# Fitting a minibinder to a bacterial toxin

How does a small helical protein grip a surface where charged, polar and nonpolar groups lie side by side? That is the problem posed by our target, a bacterial toxin. Its site mixes lysines and arginines with acids, hydroxyl groups and small hydrophobic patches, and any polar group that a binder covers must give up some of its water.

Target sequence: MYFEWDDEKNNLLKSDSTRQNISFESVVIALTKEENLLDYIDSPTHNGQKCYVININDYVYIVPFVQEGNKIFLETIYSSRKYTKYYLNK

Starting binder, 92 residues: MSPEAEFLDRLIELAAQGDRDAFFSLASIAINGIDEFADDDEEDDEDQYALIAVLEDAMDGEISAAEAFERTKAIIEKHRDVLLEFLRRRAQ

The predicted pose of the binder on its target:
Amino acid sequence: MYFEWDDEKNNLLKSDSTRQNISFESVVIALTKEENLLDYIDSPTHNGQKCYVININDYVYIVPFVQEGNKIFLETIYSSRKYTKYYLNK
Amino acid sequence: MSPEAEFLDRLIELAAQGDRDAFFSLASIAINGIDEFADDDEEDDEDQYALIAVLEDAMDGEISAAEAFERTKAIIEKHRDVLLEFLRRRAQ
């Protein structure tokens, strides 16, 4: 299993301080530890897609993705205060 | 007018002119402001998800920043107080 993403979108995410400069690399690093994957949900923005619900630095991020065989294509990353309260009691 | 309102209005003006970085900043502020400071109800969730979808299309190059702003400006204006609160908290 391996991860892919759009490099230009990754650059945009890295430059966005309102998302704590989170990147697709941040997601991959977080997923190396099973405890950081908190849930696996349907995408609220794109019907039929799945999302990782992950803990990065005590905050919860939603990561929509598409899987084809062994490839996981990461679409984007957005933070969730609601899920942070729910999963991390913050 | 507060400094936060002046800053927000400047971002809105630039986004309306098609400034891509201004739109990305504006949309990110709106998404995070709604997430943090809006009431937890279904209408605000739908507004946030609409902003995310449009921002993603603009980041992917599927639509221009000017078109993305046109699609989102009503939502942004609706949540103005929330965006101002988000900006106030960041200024400290």

All structures here, and the effects of all mutations, are computed by a predictive model rather than measured. Each mutant is made from the baseline, the best binder so far, and compared with it.

## Aspartate 60 to isoleucine

Does aspartate 60 to isoleucine do anything to binding at all?

Prediction: Yes, it weakens it. Asp60, on the binder's third helix, forms a salt bridge with target Lys9. Isoleucine has no charge to offer, which may explain why the mutant cannot be placed reliably on the toxin.

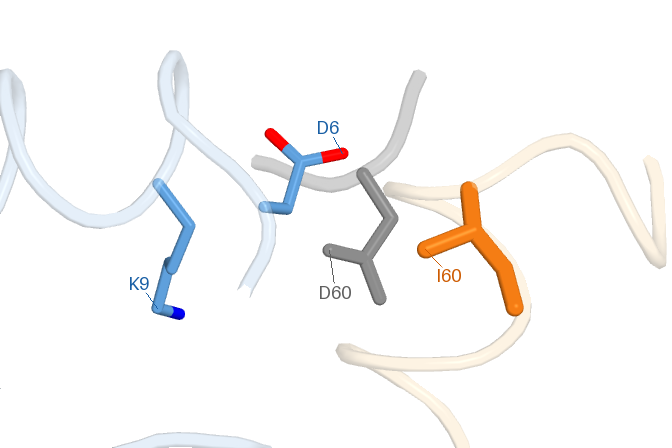
Aspartate 60 to isoleucine, with the old side chain gray, the new one orange, and target Asp6 and Lys9 blue. The close-ups each come from a single predicted structure, whose polar contacts are dashed; the text follows the consensus of the predictions, so the two can differ.

## Glutamate 56 to leucine

Is glutamate 56 to leucine expected to enhance or reduce affinity?

Prediction: Reduce it. One helical turn from Asp60, binder Glu56 also pairs with target Lys9 and rests against target Thr76. Losing the charge pair is a plausible cost, though the mutant's pose is too uncertain to show what leucine does instead.

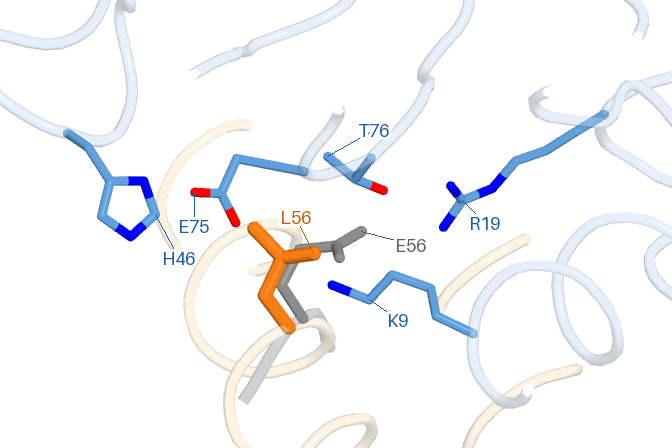
Glutamate 56 to leucine, overlaid on the baseline pose, with target Lys9, Glu75 and Thr76.

## Phenylalanine 24 to tryptophan, aspartate 35 to serine

Is a mutant combining phenylalanine 24 to tryptophan with aspartate 35 to serine worse at binding than the baseline?

Prediction: Yes, worse, with no dependable pose. Both positions lie on the binder's second helix. Phe24 leans on target Leu12, while Asp35 fits against target Ser80 and Arg81 and hydrogen-bonds to the latter's backbone. The larger ring, the shorter polar side chain or both could be responsible.

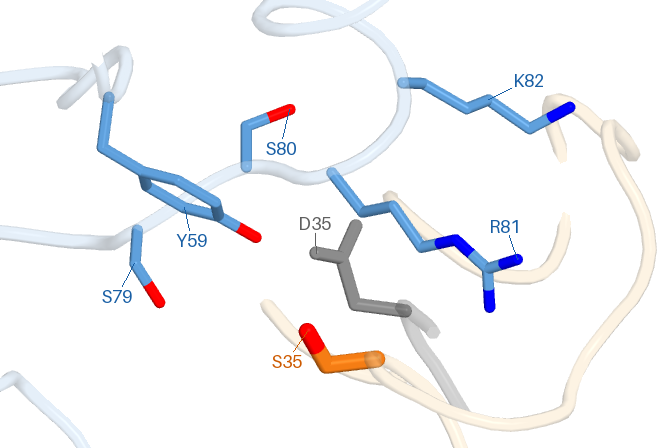
Aspartate 35 to serine, with target Tyr59 and Ser79 through Lys82.

## Aspartate 60 to tyrosine

Does aspartate 60 to tyrosine affect binding?

Prediction: Yes, it weakens it and leaves the binder's placement uncertain. Tyrosine can hydrogen-bond, but it cannot replace the salt bridge to target Lys9. Two very different uncharged residues have now fared worse here, suggesting that the charge matters.

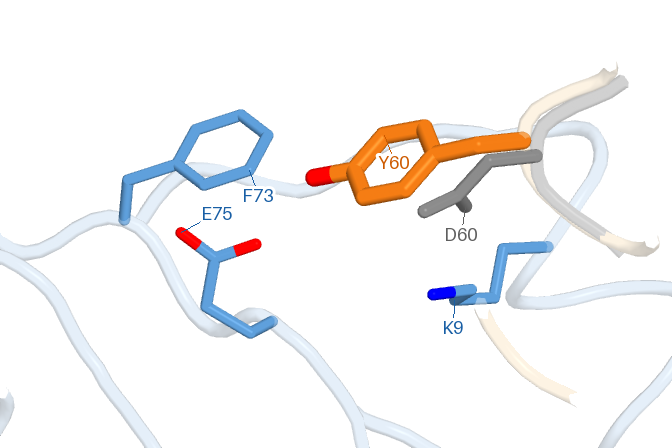
Aspartate 60 to tyrosine, overlaid on the baseline pose, with target Lys9, Phe73 and Glu75.

## Tyrosine 49 to asparagine, arginine 90 to alanine

Should tyrosine 49 to asparagine with arginine 90 to alanine raise or lower affinity?

Prediction: Lower it. Tyr49, on the binder's third helix, covers target Pro44 and Thr45, whereas Arg90, on its fourth, only grazes target Thr18. Losing the ring could cost packing, but the mutant has no reliable pose and the two effects cannot be separated.

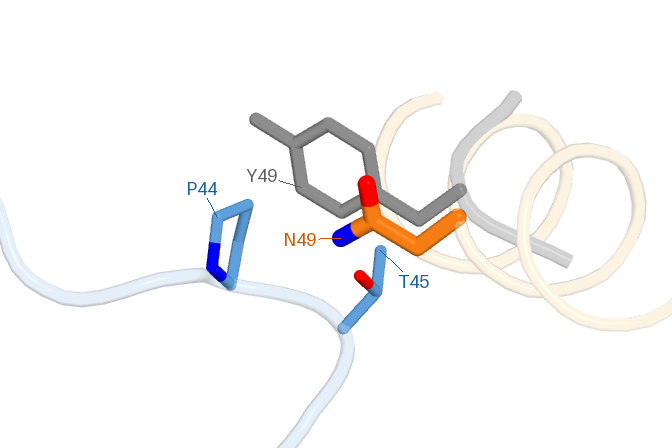
Tyrosine 49 to asparagine, with target Pro44 and Thr45.

## Leucine 55 to glutamine

Does leucine 55 to glutamine make a poorer binder than the baseline?

Prediction: No, a better one. Leu55, on the third helix, has no consistent partner on the toxin. Glutamine hydrogen-bonds to target Arg19, and binder Asn32 gains packing against target Thr18. An amide probably suits the arginine's polar tip better than a hydrocarbon does. Gln55 joins the baseline.

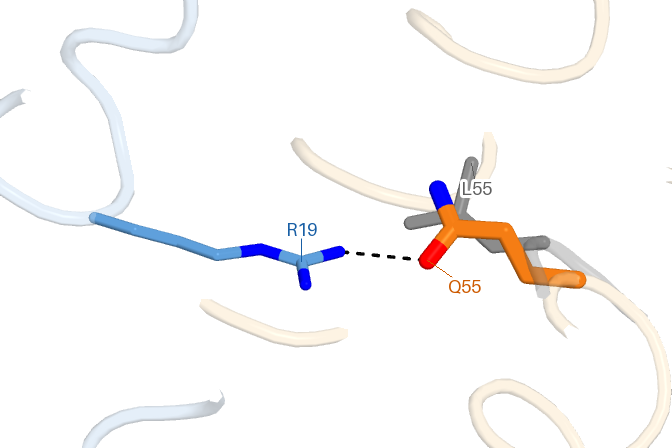
Leucine 55 to glutamine, with target Arg19.

## Arginine 90 to lysine

Does arginine 90 to lysine make any difference to binding?

Prediction: Not really, it's neutral. Arginine brushes target Thr18 and Gln20, and lysine skims these and target Ser17. Exchanging one positive residue for another at the rim seems to matter little, and Arg90 stays.

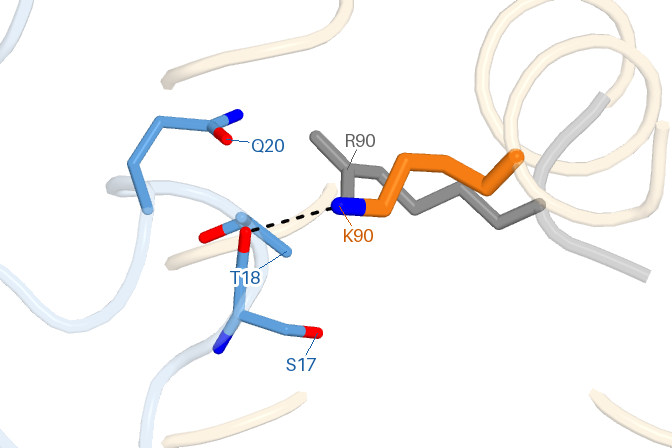
Arginine 90 to lysine, with target Ser17, Thr18 and Gln20.

## Aspartate 35 to threonine

Is aspartate 35 to threonine expected to be affinity-enhancing or affinity-reducing?

Prediction: Strongly reducing, with no trustworthy pose. Asp35 nestles against target Ser80 and Arg81 and bonds to the backbone there. Threonine is polar too, but it branches close to the main chain and has less reach, so it probably cannot reproduce that geometry.

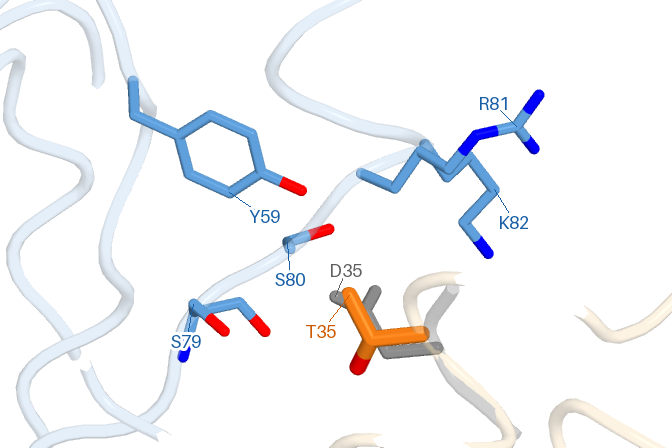
Aspartate 35 to threonine, overlaid on the baseline pose, with target Tyr59 and Ser79 through Lys82.

## Glutamate 56 to methionine

Is the glutamate 56 to methionine mutant worse at binding than the baseline?

Prediction: No, it's better. In the current baseline, Glu56 still touches target Thr76 but lacks its earlier salt bridge and sits near the like charge of target Glu75. Methionine packs against both residues, as well as target His46 and Pro64.

Relief of repulsion may help, yet leucine also removes the charge and fares worse in the starting design. Methionine's flexible, unbranched chain may fit better, or the changed baseline may matter. Met56 is carried forward.

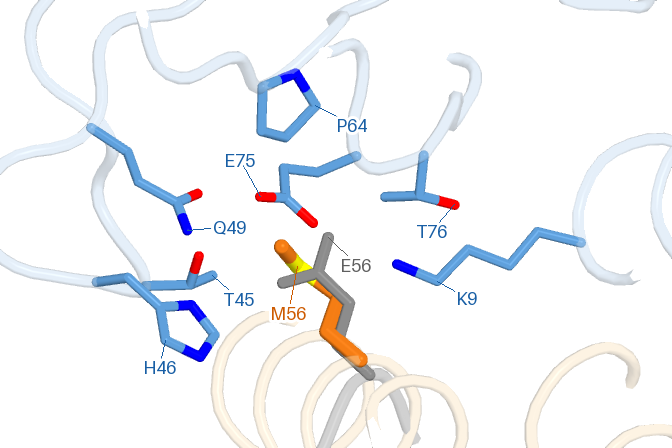
Glutamate 56 to methionine, with target His46, Pro64, Glu75 and Thr76.

## Aspartate 45 to glutamate

Does aspartate 45 to glutamate change binding at all?

Prediction: Not appreciably. From the binder's third helix, either acid forms a salt bridge with target Lys82. The flexible lysine presumably accommodates the extra methylene group. The baseline is unchanged.

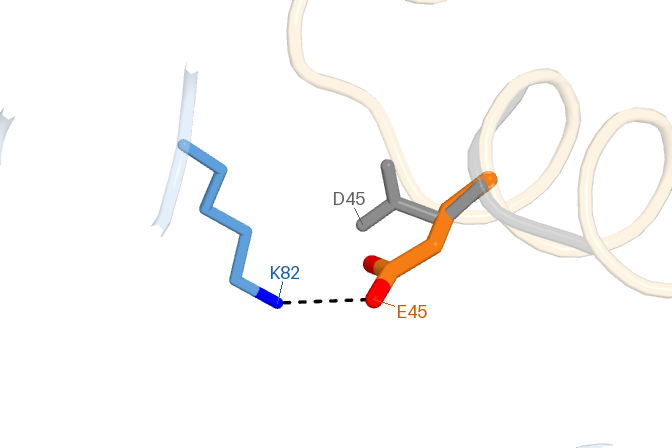
Aspartate 45 to glutamate, with target Lys82.

## Asparagine 32 to tyrosine

Would asparagine 32 to tyrosine enhance affinity or reduce it?

Prediction: Neither. Asn32, on the second helix, hydrogen-bonds to target Thr18. Tyrosine instead lies across target Thr18, Arg19, Tyr78 and Ser79, while binder Asp35 gains hydrogen bonds to target Tyr59 and Ser79. The added contacts bring no net benefit, for reasons they do not reveal. Asn32 stays.

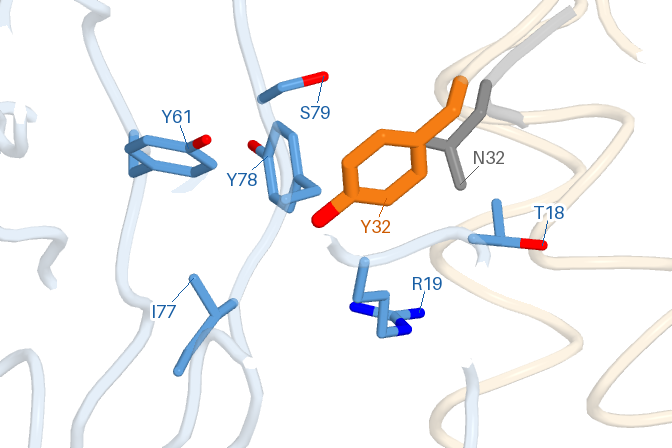
Asparagine 32 to tyrosine, with target Thr18, Arg19, Tyr78 and Ser79.

## Tyrosine 49 to valine, methionine 56 to leucine

Does tyrosine 49 to valine with methionine 56 to leucine leave binding worse than the baseline's?

Prediction: Yes, worse, and the binder sits differently. Position 49 leaves target Pro44 and Thr45 for Lys82 and Tyr83. Leu56 keeps target Pro64 and picks up Cys51, but loses methionine's other partners. Hydrophobicity alone appears insufficient to hold the original arrangement, though neither mutation can be singled out.

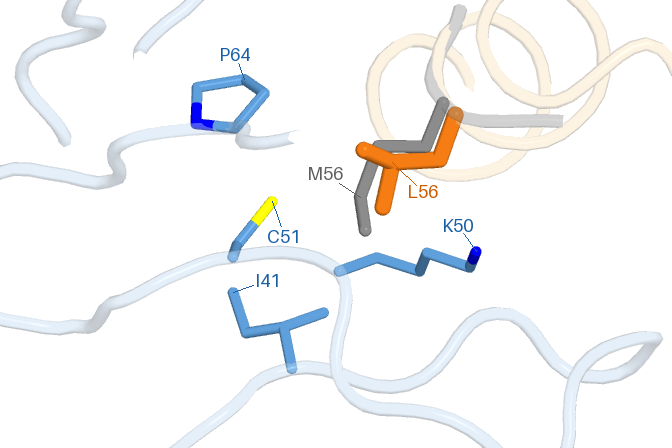
Methionine 56 to leucine, with the baseline overlaid on the mutant's pose near target Cys51 and Pro64.

## Aspartate 45 to leucine, glutamine 48 to methionine

Do aspartate 45 to leucine and glutamine 48 to methionine together do anything to binding?

Prediction: Yes, they weaken it greatly. Leu45 trades the salt bridge for packing against target Lys82, Tyr83 and Tyr86. A turn along the helix, Gln48 scarcely reaches target Ser79, whereas Met48 settles on target Tyr83.

The pose shifts. Binder Ile31 and Asp35 gain contacts, but binder Phe24 loses its packing with target Leu12, and binder Ser28 and Asn32 lose their hydrogen bonds to target Asp16 and Thr18. The new packing apparently cannot repay these losses.

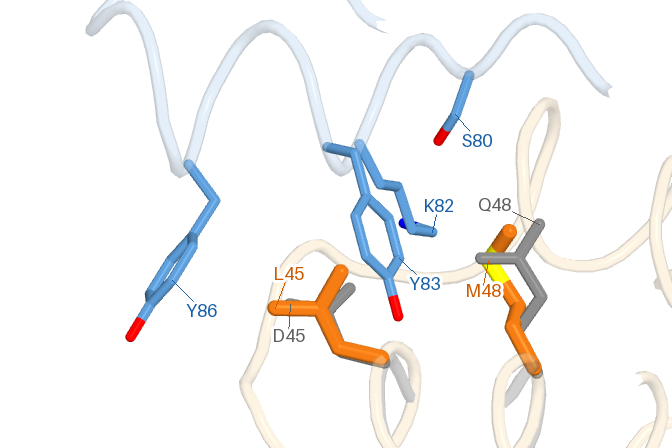
Aspartate 45 to leucine and glutamine 48 to methionine, with the baseline overlaid on the mutant's pose near target Lys82, Tyr83 and Tyr86.

## Aspartate 35 to asparagine

Is aspartate 35 to asparagine expected to raise or lower affinity?

Prediction: Raise it. Asparagine preserves aspartate's contacts with target Ser80 and Arg81 and adds hydrogen bonds to target Tyr59 and Ser79. Elsewhere, binder Arg90 gains one to target Ser17. Unlike serine or threonine, asparagine keeps aspartate's shape, and its amide both donates and accepts hydrogen bonds, which likely suits these hydroxyl groups. Asn35 enters the baseline.

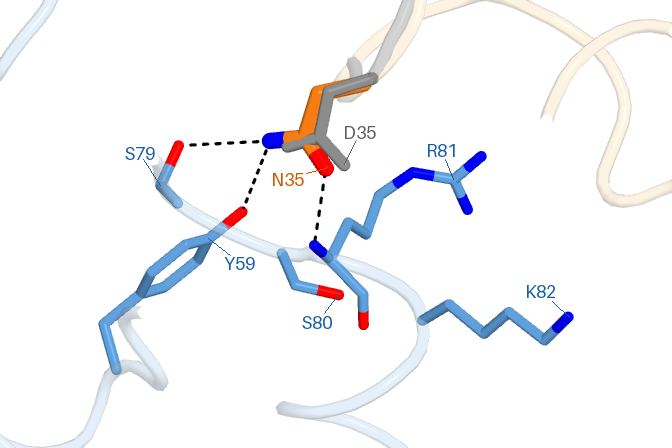
Aspartate 35 to asparagine, with target Tyr59 and Ser79 through Lys82.

## Aspartate 21 to glutamate

Is the aspartate 21 to glutamate mutant a weaker binder than the baseline?

Prediction: No, they're comparable. Asp21, on the second helix, makes only glancing contact with target Leu12, and glutamate finds no lasting partner. Little seems to be at stake in this exchange, and Asp21 remains.

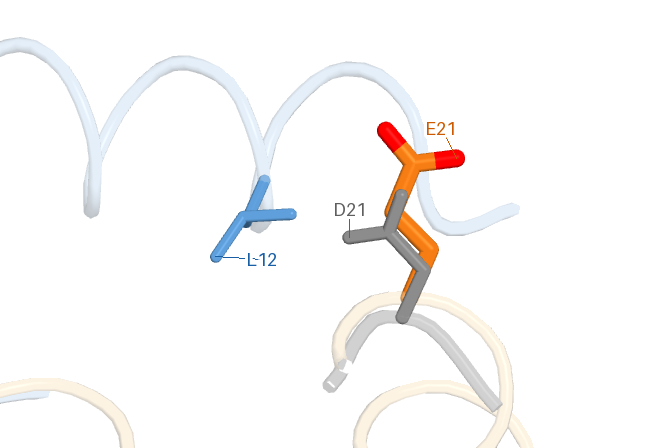
Aspartate 21 to glutamate, with target Leu12.

## Aspartate 45 to glutamate, glutamine 48 to phenylalanine

Does aspartate 45 to glutamate with glutamine 48 to phenylalanine alter binding?

Prediction: Yes, it strengthens it. Glu45 maintains the salt bridge to target Lys82. Phe48 replaces a marginal contact with packing against target Tyr78, which binder Tyr49 now also meets. Binder Met56 loses touch with target Glu75, and binder Arg90 gives up its bond to target Ser17.

Since Glu45 alone is neutral on an earlier baseline, the new aromatic cluster is the likelier source of the gain. Both mutations are kept.

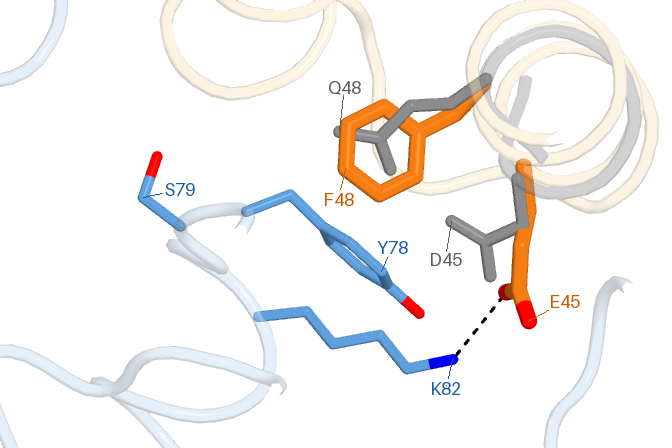
Aspartate 45 to glutamate and glutamine 48 to phenylalanine, with target Tyr78, Ser79 and Lys82.

## Glutamine 55 to arginine, glutamate 62 to lysine

Should glutamine 55 to arginine with glutamate 62 to lysine enhance or reduce affinity?

Prediction: Reduce it sharply, leaving no convincing pose. Gln55 by now only grazes target Arg19, and Glu62, in a binder loop, has no regular target partner, so lost contacts explain little. Both mutations make the binder more positive, and repulsion from this lysine- and arginine-rich site is a possible cause.

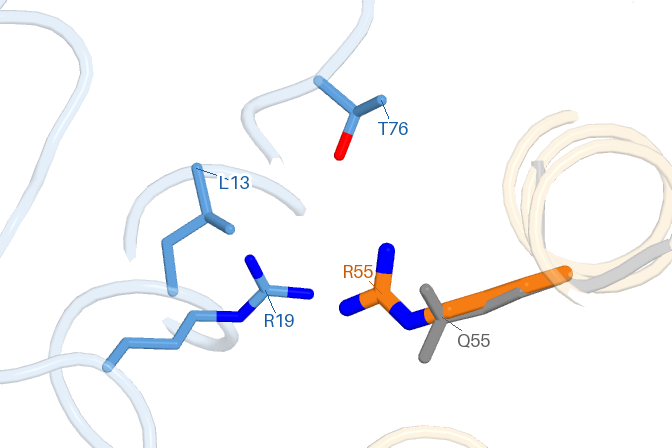
Glutamine 55 to arginine, overlaid on the baseline pose, with target Leu13, Arg19 and Thr76.

## Asparagine 32 to leucine, aspartate 40 to glutamine

Is a mutant combining asparagine 32 to leucine with aspartate 40 to glutamine worse at binding than the baseline?

Prediction: Yes, far worse, and its placement is unresolved. Asn32 hydrogen-bonds to target Thr18 and Ser79, while Asp40, in a binder loop, forms salt bridges with target Arg81 and Lys85. The replacements lack the chemistry for these roles. Tyrosine is tolerated at 32, but leucine may behave differently, so either change could contribute.

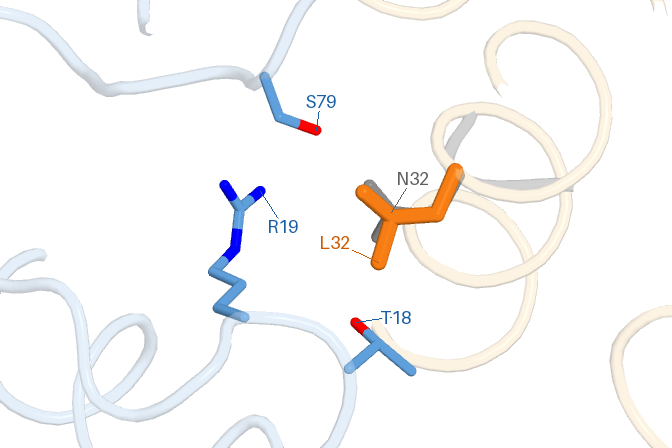
Asparagine 32 to leucine, overlaid on the baseline pose, with target Thr18, Arg19 and Ser79.

## What does this target want from a binder?

The best design carries aspartate 35 to asparagine, aspartate 45 to glutamate, glutamine 48 to phenylalanine, leucine 55 to glutamine and glutamate 56 to methionine. It is predicted to bind far better than the starting design, and its interface is modelled with confidence.

Final sequence: MSPEAEFLDRLIELAAQGDRDAFFSLASIAINGINEFADDDEEDEEDFYALIAVQMDAMDGEISAAEAFERTKAIIEKHRDVLLEFLRRRAQ

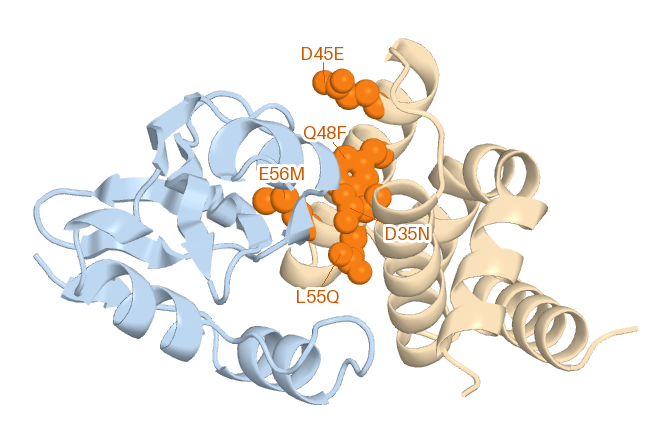
The whole final complex, with the target pale blue, the binder pale orange and the side chains that differ from the start as orange spheres.

The predictions favor acids facing the toxin's positive charges: binder position 60 opposite target Lys9, 40 opposite Arg81 and Lys85, and 45, where either acid serves, opposite Lys82.

At the polar patches they favor neutral hydrogen-bonding groups, notably binder Asn35 among target Tyr59, Ser79 and Arg81. Binder Ser28 and Asn32 extend this network to target Asp16 and Thr18, although 32 also accepts tyrosine. Glutamine is preferred to leucine at binder position 55, even though its bond to target Arg19 does not persist.

For packing, they favor aromatic rings at binder positions 48 and 49, over target Tyr78, Pro44 and Thr45, and a flexible methionine at 56, against target His46, Pro64 and Thr76. Binder Phe24 remains on target Leu12.

They disfavor removing the charge at binder position 60, or placing threonine at 35 or leucine at 56. The paired mutations also argue, less directly, against shrinking the binder's Tyr49, adding positive charge at 55 and 62, or giving up the acids at 40 and 45.